The target was a P-II family nitrogen regulator from Eubacteriales.

Target sequence: MCECYNVLMRIKCSEGDVIAVLLYVLILNKLECMPKLLSALMRAGIKGGTVYDSMGMVQYVGHDMTEPPPIFGSLRKYLHPDGGNNKTLLLLLEKEQLPVVKEIVKEMTGGLSHPDVGIAFTVPVTDTDGVL

Starting antibody Fv, numbered sequentially along each chain: VH: QVQLTESGPGLVAPSQSLSITCTVSGFSLSSDTIHWVRQPPGKGLEWLVVIYEQGYASYNSALKSRLSISKDNSKSQVFLKMNSLQTDDTAMYYCARGSSNDYWGQGTTLTVSS VL: DIELTQSPATLSVTPGDSVSLSCRASQSVGDWLHWYQQKSHESPRLLIKYASTLVSGIPSRFSGSGSGTDFTLSINSVETEDFGMYFCQQSESAPKTFGGGTKLEIK

Folding the sequences together gives this model.
């Protein structure tokens, strides 16, 4: 029986190469970007990910509290009328896929450095179990 | 065994268009990326473009207005087109596989001359 | 565009010498740096990927080190087949630029 590592490592494993797996997390506020972002990722060979509905801590406090603290009252002006949800995209990537993911995110969102677009970070993955 | 082979017109006049084909074997274009890199005679290497498994492409911004790339996975072929050729486009043109360019073709020479 | 500066431009050595080739990036590329050898009239050959990972089939006398902006390719006990050009390349962002090269030549 061949010992299985995660599907991304198995599919992309080159002979003699060590393949690192990374978790790329994008918390996206600019939601209109999501459809074209996902389409471009798929065209770049990014074979799957998970999208969550999510909410920032400031929006959660303003949304779910009956009597929010006074220091958060002034922040309520910046919440969206529909609750101000964002979306979180999780991607398991081979190391060599990370540059193209960053490029696509920058192109499709206009750049994460602009206000109110989103934030992304990458975490090394030490072990995976399961199949895509 | 992995192989890449470039083919092109050899000699082209200025202002004309170039089309170069990279034909691959030993792997699937649906599973790997292809890069184009050129090298002027006696000079260093210049990265041009990459095409990803399902058709996404990323171009060298200095050349993006003149370059296009496409592929046909069923024919195992990648096509590079360059418009508005000038004499300084004279170079050896290589295709290479993968993000770290672990396999290269032999290259095809393009000479741009009146 | 990220500029890669290789030094020295030419390195003249006798077989058996050990050498170090430098590649310096204009901004951090993490470990997204690769080293290639190119002999006269041949295509480039990948030696080292991700700064320090030796490619399968490349002799163990080659090694790479560094991260961020400063990278080194080392050849322990140069052999006659090692003479030629050496290039670094970054793949952190497009354009995926190459350095200008170091020529390793026989003294």
């Amino acid at each position: 029986m061949c010992e299985c590592y995660n599907v991304l490592m198995r599919i992309k494993c080159s002979e003699g190469d060590v393949i690192a797996v990374l978790l790329y997390v994008l918390i996206l506020n600019k939601l209109e970007c999501m459809p074209k972002l996902l389409s471009a990722l798929m065209r770049a060979g990014i074979k799957g990910g998970t999208v969550y509905d999510s909410m920032g801590m400031v929006q959660y406090v303003g949304h779910d509290m009956t009597e929010p603290p006074p220091i958060f009252g002034s922040l309520r002006k910046y919440l969206h009328p529909d609750g101000g949800n964002n979306k979180t995209l999780l991607l398991l990537l081979e190391k060599e896929q990370l540059p193209v993911v960053k490029e696509i995110v920058k192109e499709m969102t206009g750049g994460l450095s602009h206000p109110d677009v989103g934030i992304a970070f990458t975490v090394p993955v030490t072990d995976t179990d399961g199949v895509l | 065994q992995v192989q890449l082979t470039e083919s092109g017109p050899g000699l082209v006049a200025p202002s004309q268009s170039l089309s170069i084909t990279c034909t691959v074997s030993g792997f699937s274009l649906s599973s790997d990326t292809i890069h184009w890199v050129r090298q002027p005679p006696g000079k260093g290497l210049e990265w041009l473009v990459v095409i990803y498994e399902q058709g996404y492409a990323s171009y060298n911004s200095a050349l993006k207005s003149r370059l296009s790339i496409s592929k046909d996975n069923s024919k195992s072929q990648v096509f590079l087109k360059m418009n508005s050729l000038q004499t300084d486009d004279t170079a050896m043109y290589y295709c290479a596989r993968g993000s770290s360019n672990d396999y290269w073709g032999q290259g095809t020479t393009l000479t741009v001359s009146s | 565009d990220i500029e890669l500066t290789q030094s020295p431009a030419t390195l003249s050595v006798t077989p058996g010498d050990s050498v170090s080739l430098s590649c310096r990036a204009s901004q951090s590329v993490g470990d997204w740096l690769h080293w290639y050898q190119q002999k006269s009239h041949e295509s480039p050959r990948l030696l080292i990927k991700y700064a320090s990972t030796l490619v399968s089939g490349i002799p163990s006398r080659f090694s790479g080190s560094g991260s961020g902006t400063d990278f080194t390719l080392s050849i322990n006990s140069v052999e006659t087949e090692d003479f030629g050009m050496y290039f670094c390349q970054q793949s952190e962002s497009a354009p995926k630029t190459f350095g200008g090269g170091t020529k390793l030549e026989i003294k």

Every structure and effect described here was computed rather than measured.

The first mutant combined heavy-chain S31E+Y52W+Y56E with light-chain W32Y. Heavy-chain S31 had no stable contact, while Y52 rested on target A44 and V100. Heavy-chain Y56 packed against target R43, A44, V100 and I104 and hydrogen-bonded to E103, E107 and the R43 backbone. Light-chain W32 covered target K95, E96, L98 and P99. Predicted affinity fell sharply from the baseline, the best design so far, and no reliable pose emerged. Replacing a well-packed ring with a negative charge near two target glutamates may have contributed.

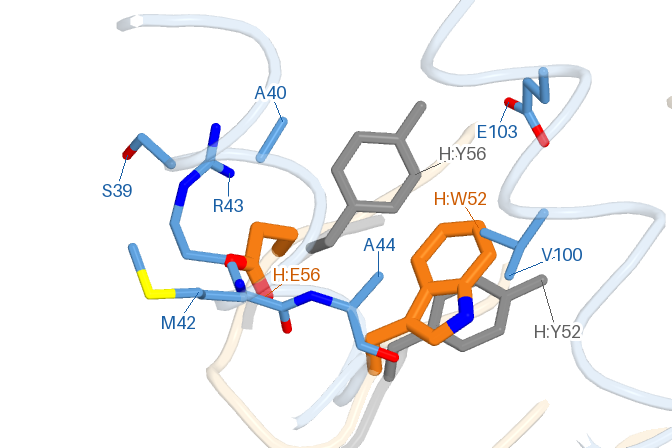
Heavy-chain Y56E and Y52W overlaid on the baseline pose near target R43, A44, V100 and E103, with old side chains gray, new ones orange and target residues blue. Only one of the repeated predictions is pictured each time, with dashes for its possible hydrogen bonds; the text counts only contacts that most of the models share.

Heavy-chain Y56F+S99Y was paired with light-chain K49R+Y50H. Besides the heavy-chain Y56 contacts, this involved heavy-chain S99's hydrogen bond to target E96, light-chain K49's salt bridge to target D17 and light-chain Y50's packing on target K95. The mutant was expected to be a far weaker binder. Its placement was uncertain, but phenylalanine lacks the hydroxyl that could bond to the target glutamates.

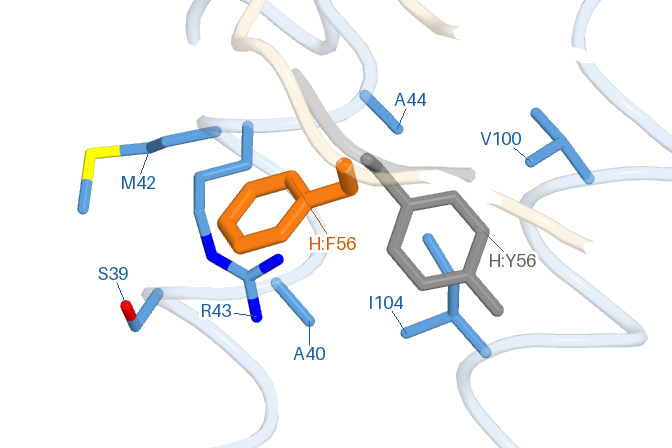
Heavy-chain Y56F overlaid on the baseline pose near target R43, A44, V100 and I104.

Heavy-chain Y52G with light-chain Y50F altered the ring on target A44 and V100 and the ring on target K95. The pair was predicted to impair binding severely and gave no dependable pose. Glycine removes a whole hydrophobic side chain and loosens a loop, making it the likelier cause.

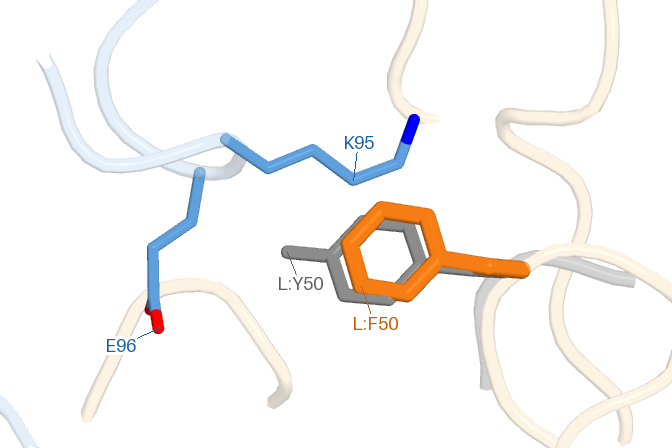
Light-chain Y50F overlaid on the baseline pose beside target K95 and E96.

Heavy-chain S31V+Y56F came with light-chain D31R+Y50F. Light-chain D31 had formed a salt bridge with target K95, beside light-chain Y50. Predicted affinity dropped steeply, leaving the pose unresolved. Arginine facing lysine could have turned attraction into repulsion, though the heavy-chain Y56 hydroxyl was also missing.

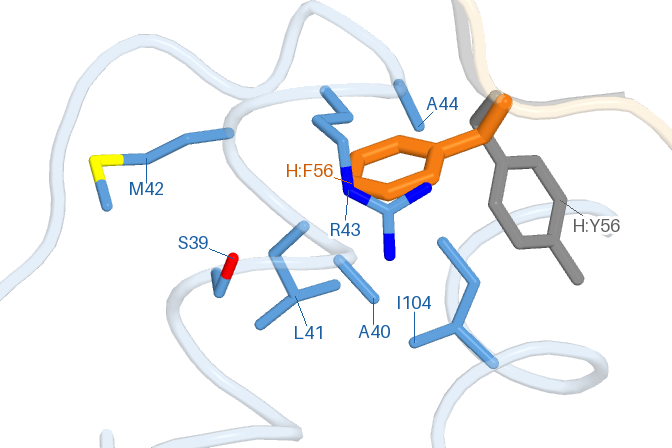
Heavy-chain Y56F overlaid on the baseline pose near target A40, R43, A44 and I104.

Heavy-chain Y56I with light-chain E92I replaced the extensively packed tyrosine and a glutamate that grazed target P99 and K102. These swaps were expected to reduce affinity greatly. No trustworthy pose resulted, perhaps because isoleucine, although hydrophobic, offers neither tyrosine's flat face nor its polar tip.

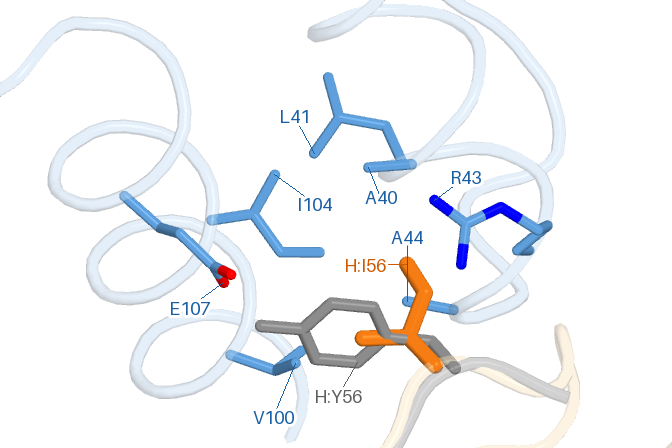
Heavy-chain Y56I overlaid on the baseline pose near target A44, V100, I104 and E107.

Light-chain V55Q+S93K changed residues in the second and third binding loops, neither in lasting contact with the target. Predicted affinity increased, and this mutant became the baseline. Light-chain Q55 still made no stable contact, and K93 sat near the like-charged target K106. However, neighboring light-chain E92 gained a salt bridge to target K102, so the benefit may have been indirect.

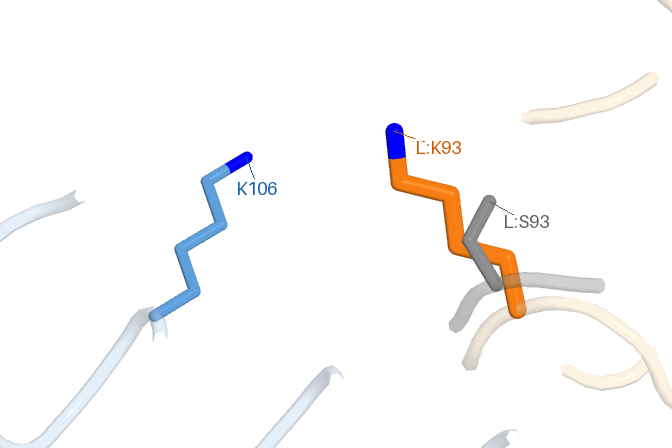
Light-chain S93K beside target K106.

Heavy-chain S99R replaced a third-loop serine that now only brushed target E96. It was predicted to impair binding badly. No reliable pose was found despite the chance to pair opposite charges, suggesting too little room for arginine.

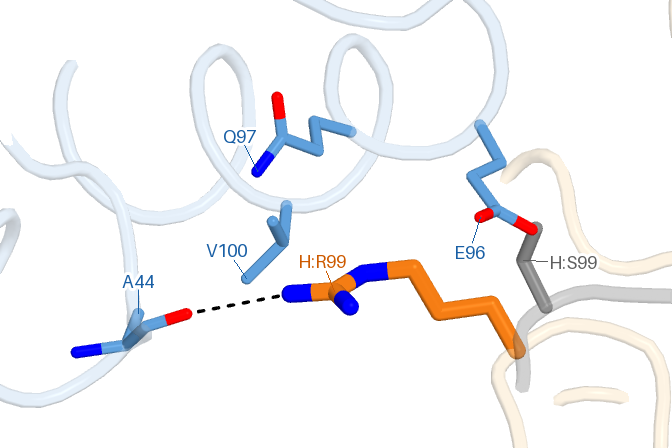
Heavy-chain S99R near target E96, Q97 and V100.

Heavy-chain S99I put a branched hydrophobic residue at the same spot beside target E96. This mutant was expected to bind much more weakly, and its pose was also uncertain. With tyrosine, arginine and isoleucine all faring poorly, the position seemed to need a small side chain.

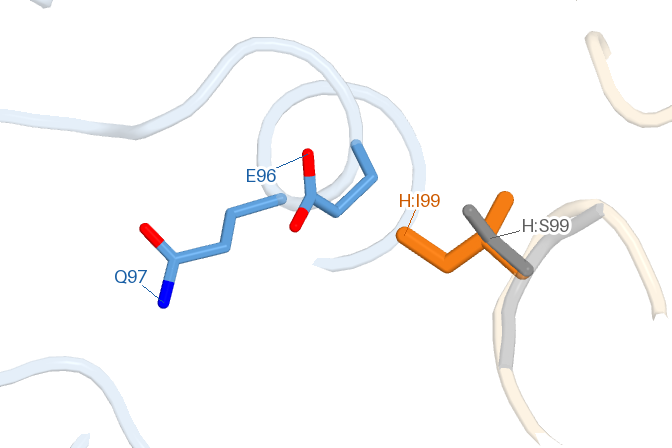
Heavy-chain S99I overlaid on the baseline pose beside target E96 and Q97.

Light-chain W32Y, now alone, replaced the first-loop tryptophan lying on target K95, L98 and P99. The swap was expected to enhance affinity and was carried forward. Tyrosine kept the packing on K95 and P99, lost L98 and hydrogen-bonded to the K95 backbone. The smaller ring may have fitted this helix better. Its presence in the first mutant showed how a combination can hide a useful swap.

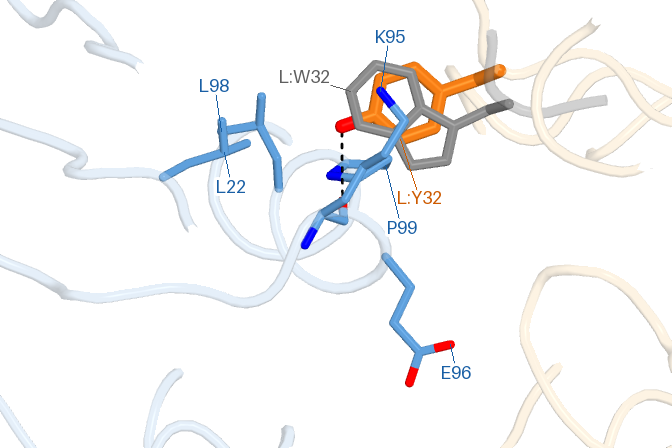
Light-chain W32Y near target K95, L98 and P99.

Light-chain E92D shortened the acid paired with target K102. Predicted affinity was essentially unchanged, so the baseline stayed. Aspartate preserved the salt bridge, and light-chain K93 no longer lay near target K106. Charge apparently mattered more than length here.

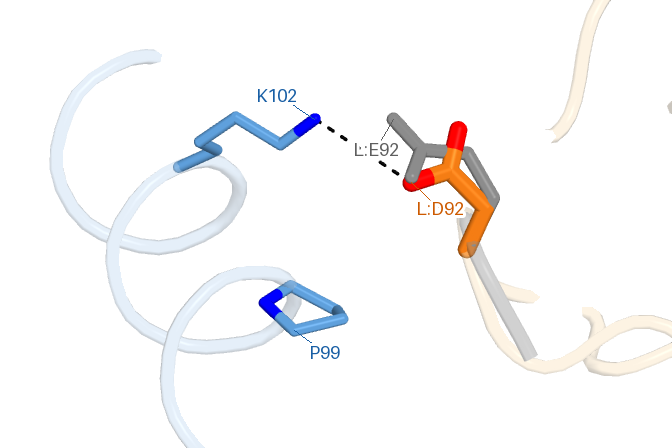
Light-chain E92D beside target P99 and K102.

Heavy-chain D32K+T33E+E53Q+Q54Y spanned the first and second loops. D32 and T33 had no persistent contacts, E53 lay against target G45, and Q54 packed on target R43 with a hydrogen bond between their backbones. The mutant was predicted to improve binding and became the baseline. Heavy-chain K32 formed a salt bridge with target E96, although heavy-chain E33 brought a like charge near that same residue. Heavy-chain Q53 and Y54 retained their predecessors' contacts. The new salt bridge was a plausible source of the gain, but no swap was tested separately.

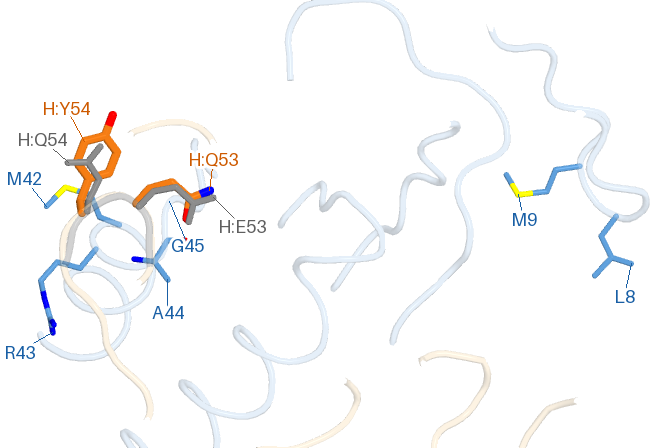
Heavy-chain Q54Y and E53Q near target R43, A44 and G45.

Light-chain Y32F removed the hydroxyl from the ring that packed on target K95 and P99 and bonded to the K95 backbone. It was expected to leave affinity about the same and was not adopted. Phenylalanine lost the hydrogen bond but kept the packing and reached target L98, suggesting that ring fit counted for more than the hydroxyl.

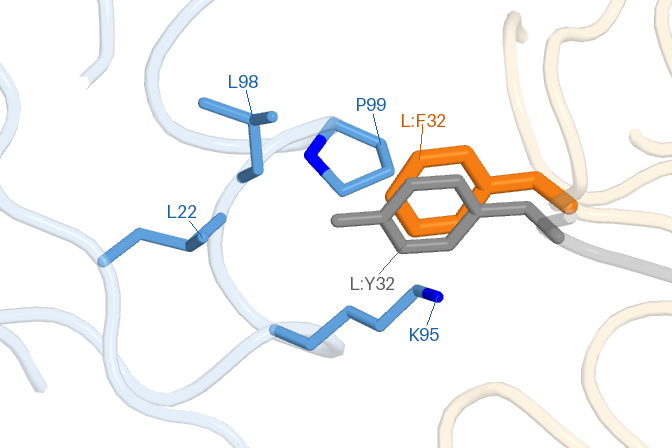
Light-chain Y32F near target K95, L98 and P99.

Light-chain Y50D replaced a second-loop ring resting on target K95 and E96. Predicted binding held level, and the baseline kept its tyrosine. Aspartate formed a salt bridge with K95, which probably offset the lost packing.

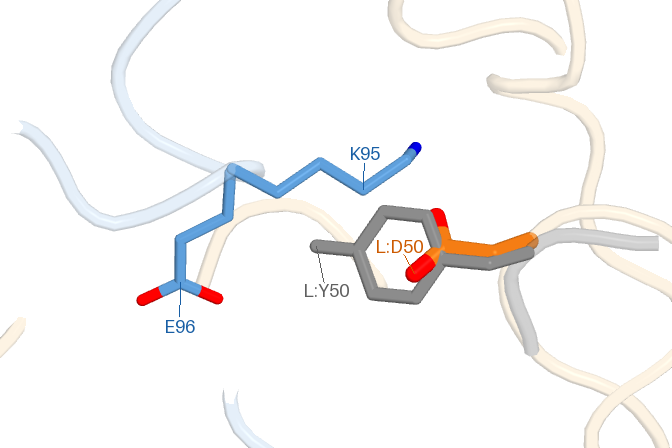
Light-chain Y50D beside target K95 and E96.

Heavy-chain Y56T was combined with light-chain Q55K. The tyrosine retained its starting contacts and also touched target A40, while the glutamine had no stable partner. Predicted affinity decreased drastically, and the baseline stood. The pose shifted, with threonine packing only on target R43 and light-chain K55 finding no steady contact. Heavy-chain Y52 lost target A44 and Q53 lost target G45, while heavy-chain Y54 touched G45 but gave up its backbone bond to R43. The tyrosine at 56 thus appeared to anchor the whole loop.

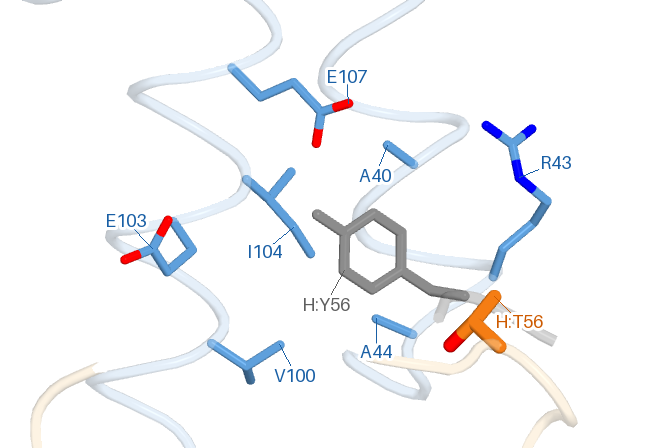
Heavy-chain Y56T near target R43, A44, V100, E103 and E107.

The best design carried heavy-chain D32K+T33E+E53Q+Q54Y and light-chain W32Y+V55Q+S93K. It had a confidently modelled interface and was expected to be a far stronger binder than the starting antibody.

Final sequences: VH: QVQLTESGPGLVAPSQSLSITCTVSGFSLSSKEIHWVRQPPGKGLEWLVVIYQYGYASYNSALKSRLSISKDNSKSQVFLKMNSLQTDDTAMYYCARGSSNDYWGQGTTLTVSS VL: DIELTQSPATLSVTPGDSVSLSCRASQSVGDYLHWYQQKSHESPRLLIKYASTLQSGIPSRFSGSGSGTDFTLSINSVETEDFGMYFCQQSEKAPKTFGGGTKLEIK

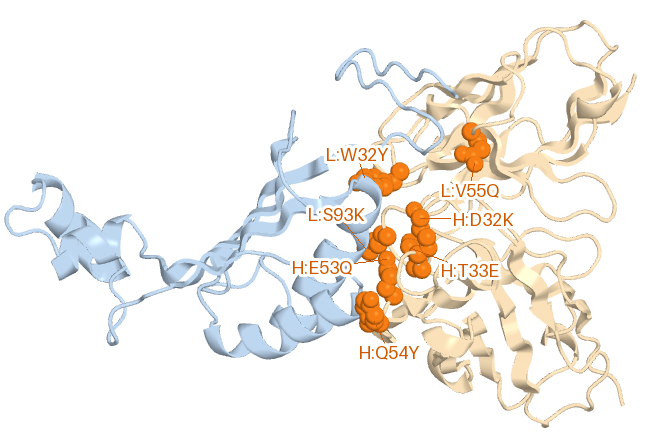
The final complex, with the target pale blue, the binder pale orange and side chains that differ from the start as orange spheres.

Overall, the predictions favored keeping heavy-chain Y52 and Y56 against the helical patch around target A44 and V100. Backbone bonds from heavy-chain 54 to 56 held target R43, while heavy-chain Y56 and S58 supplied hydrogen bonds to the nearby glutamates. Every mutant replacing either tyrosine was predicted to bind far more weakly, although each carried other swaps.

Along the helix beginning at target K95, the predictions favored a single aromatic ring at light-chain 32 and accepted tyrosine or aspartate at light-chain 50. The preferred design also paired opposite charges: light-chain D31 with target K95, an acid at light-chain 92 with target K102, and heavy-chain K32 with target E96. The changes to avoid were added bulk at heavy-chain 99 and, less certainly, loss of either heavy-chain tyrosine or a positive charge at light-chain 31.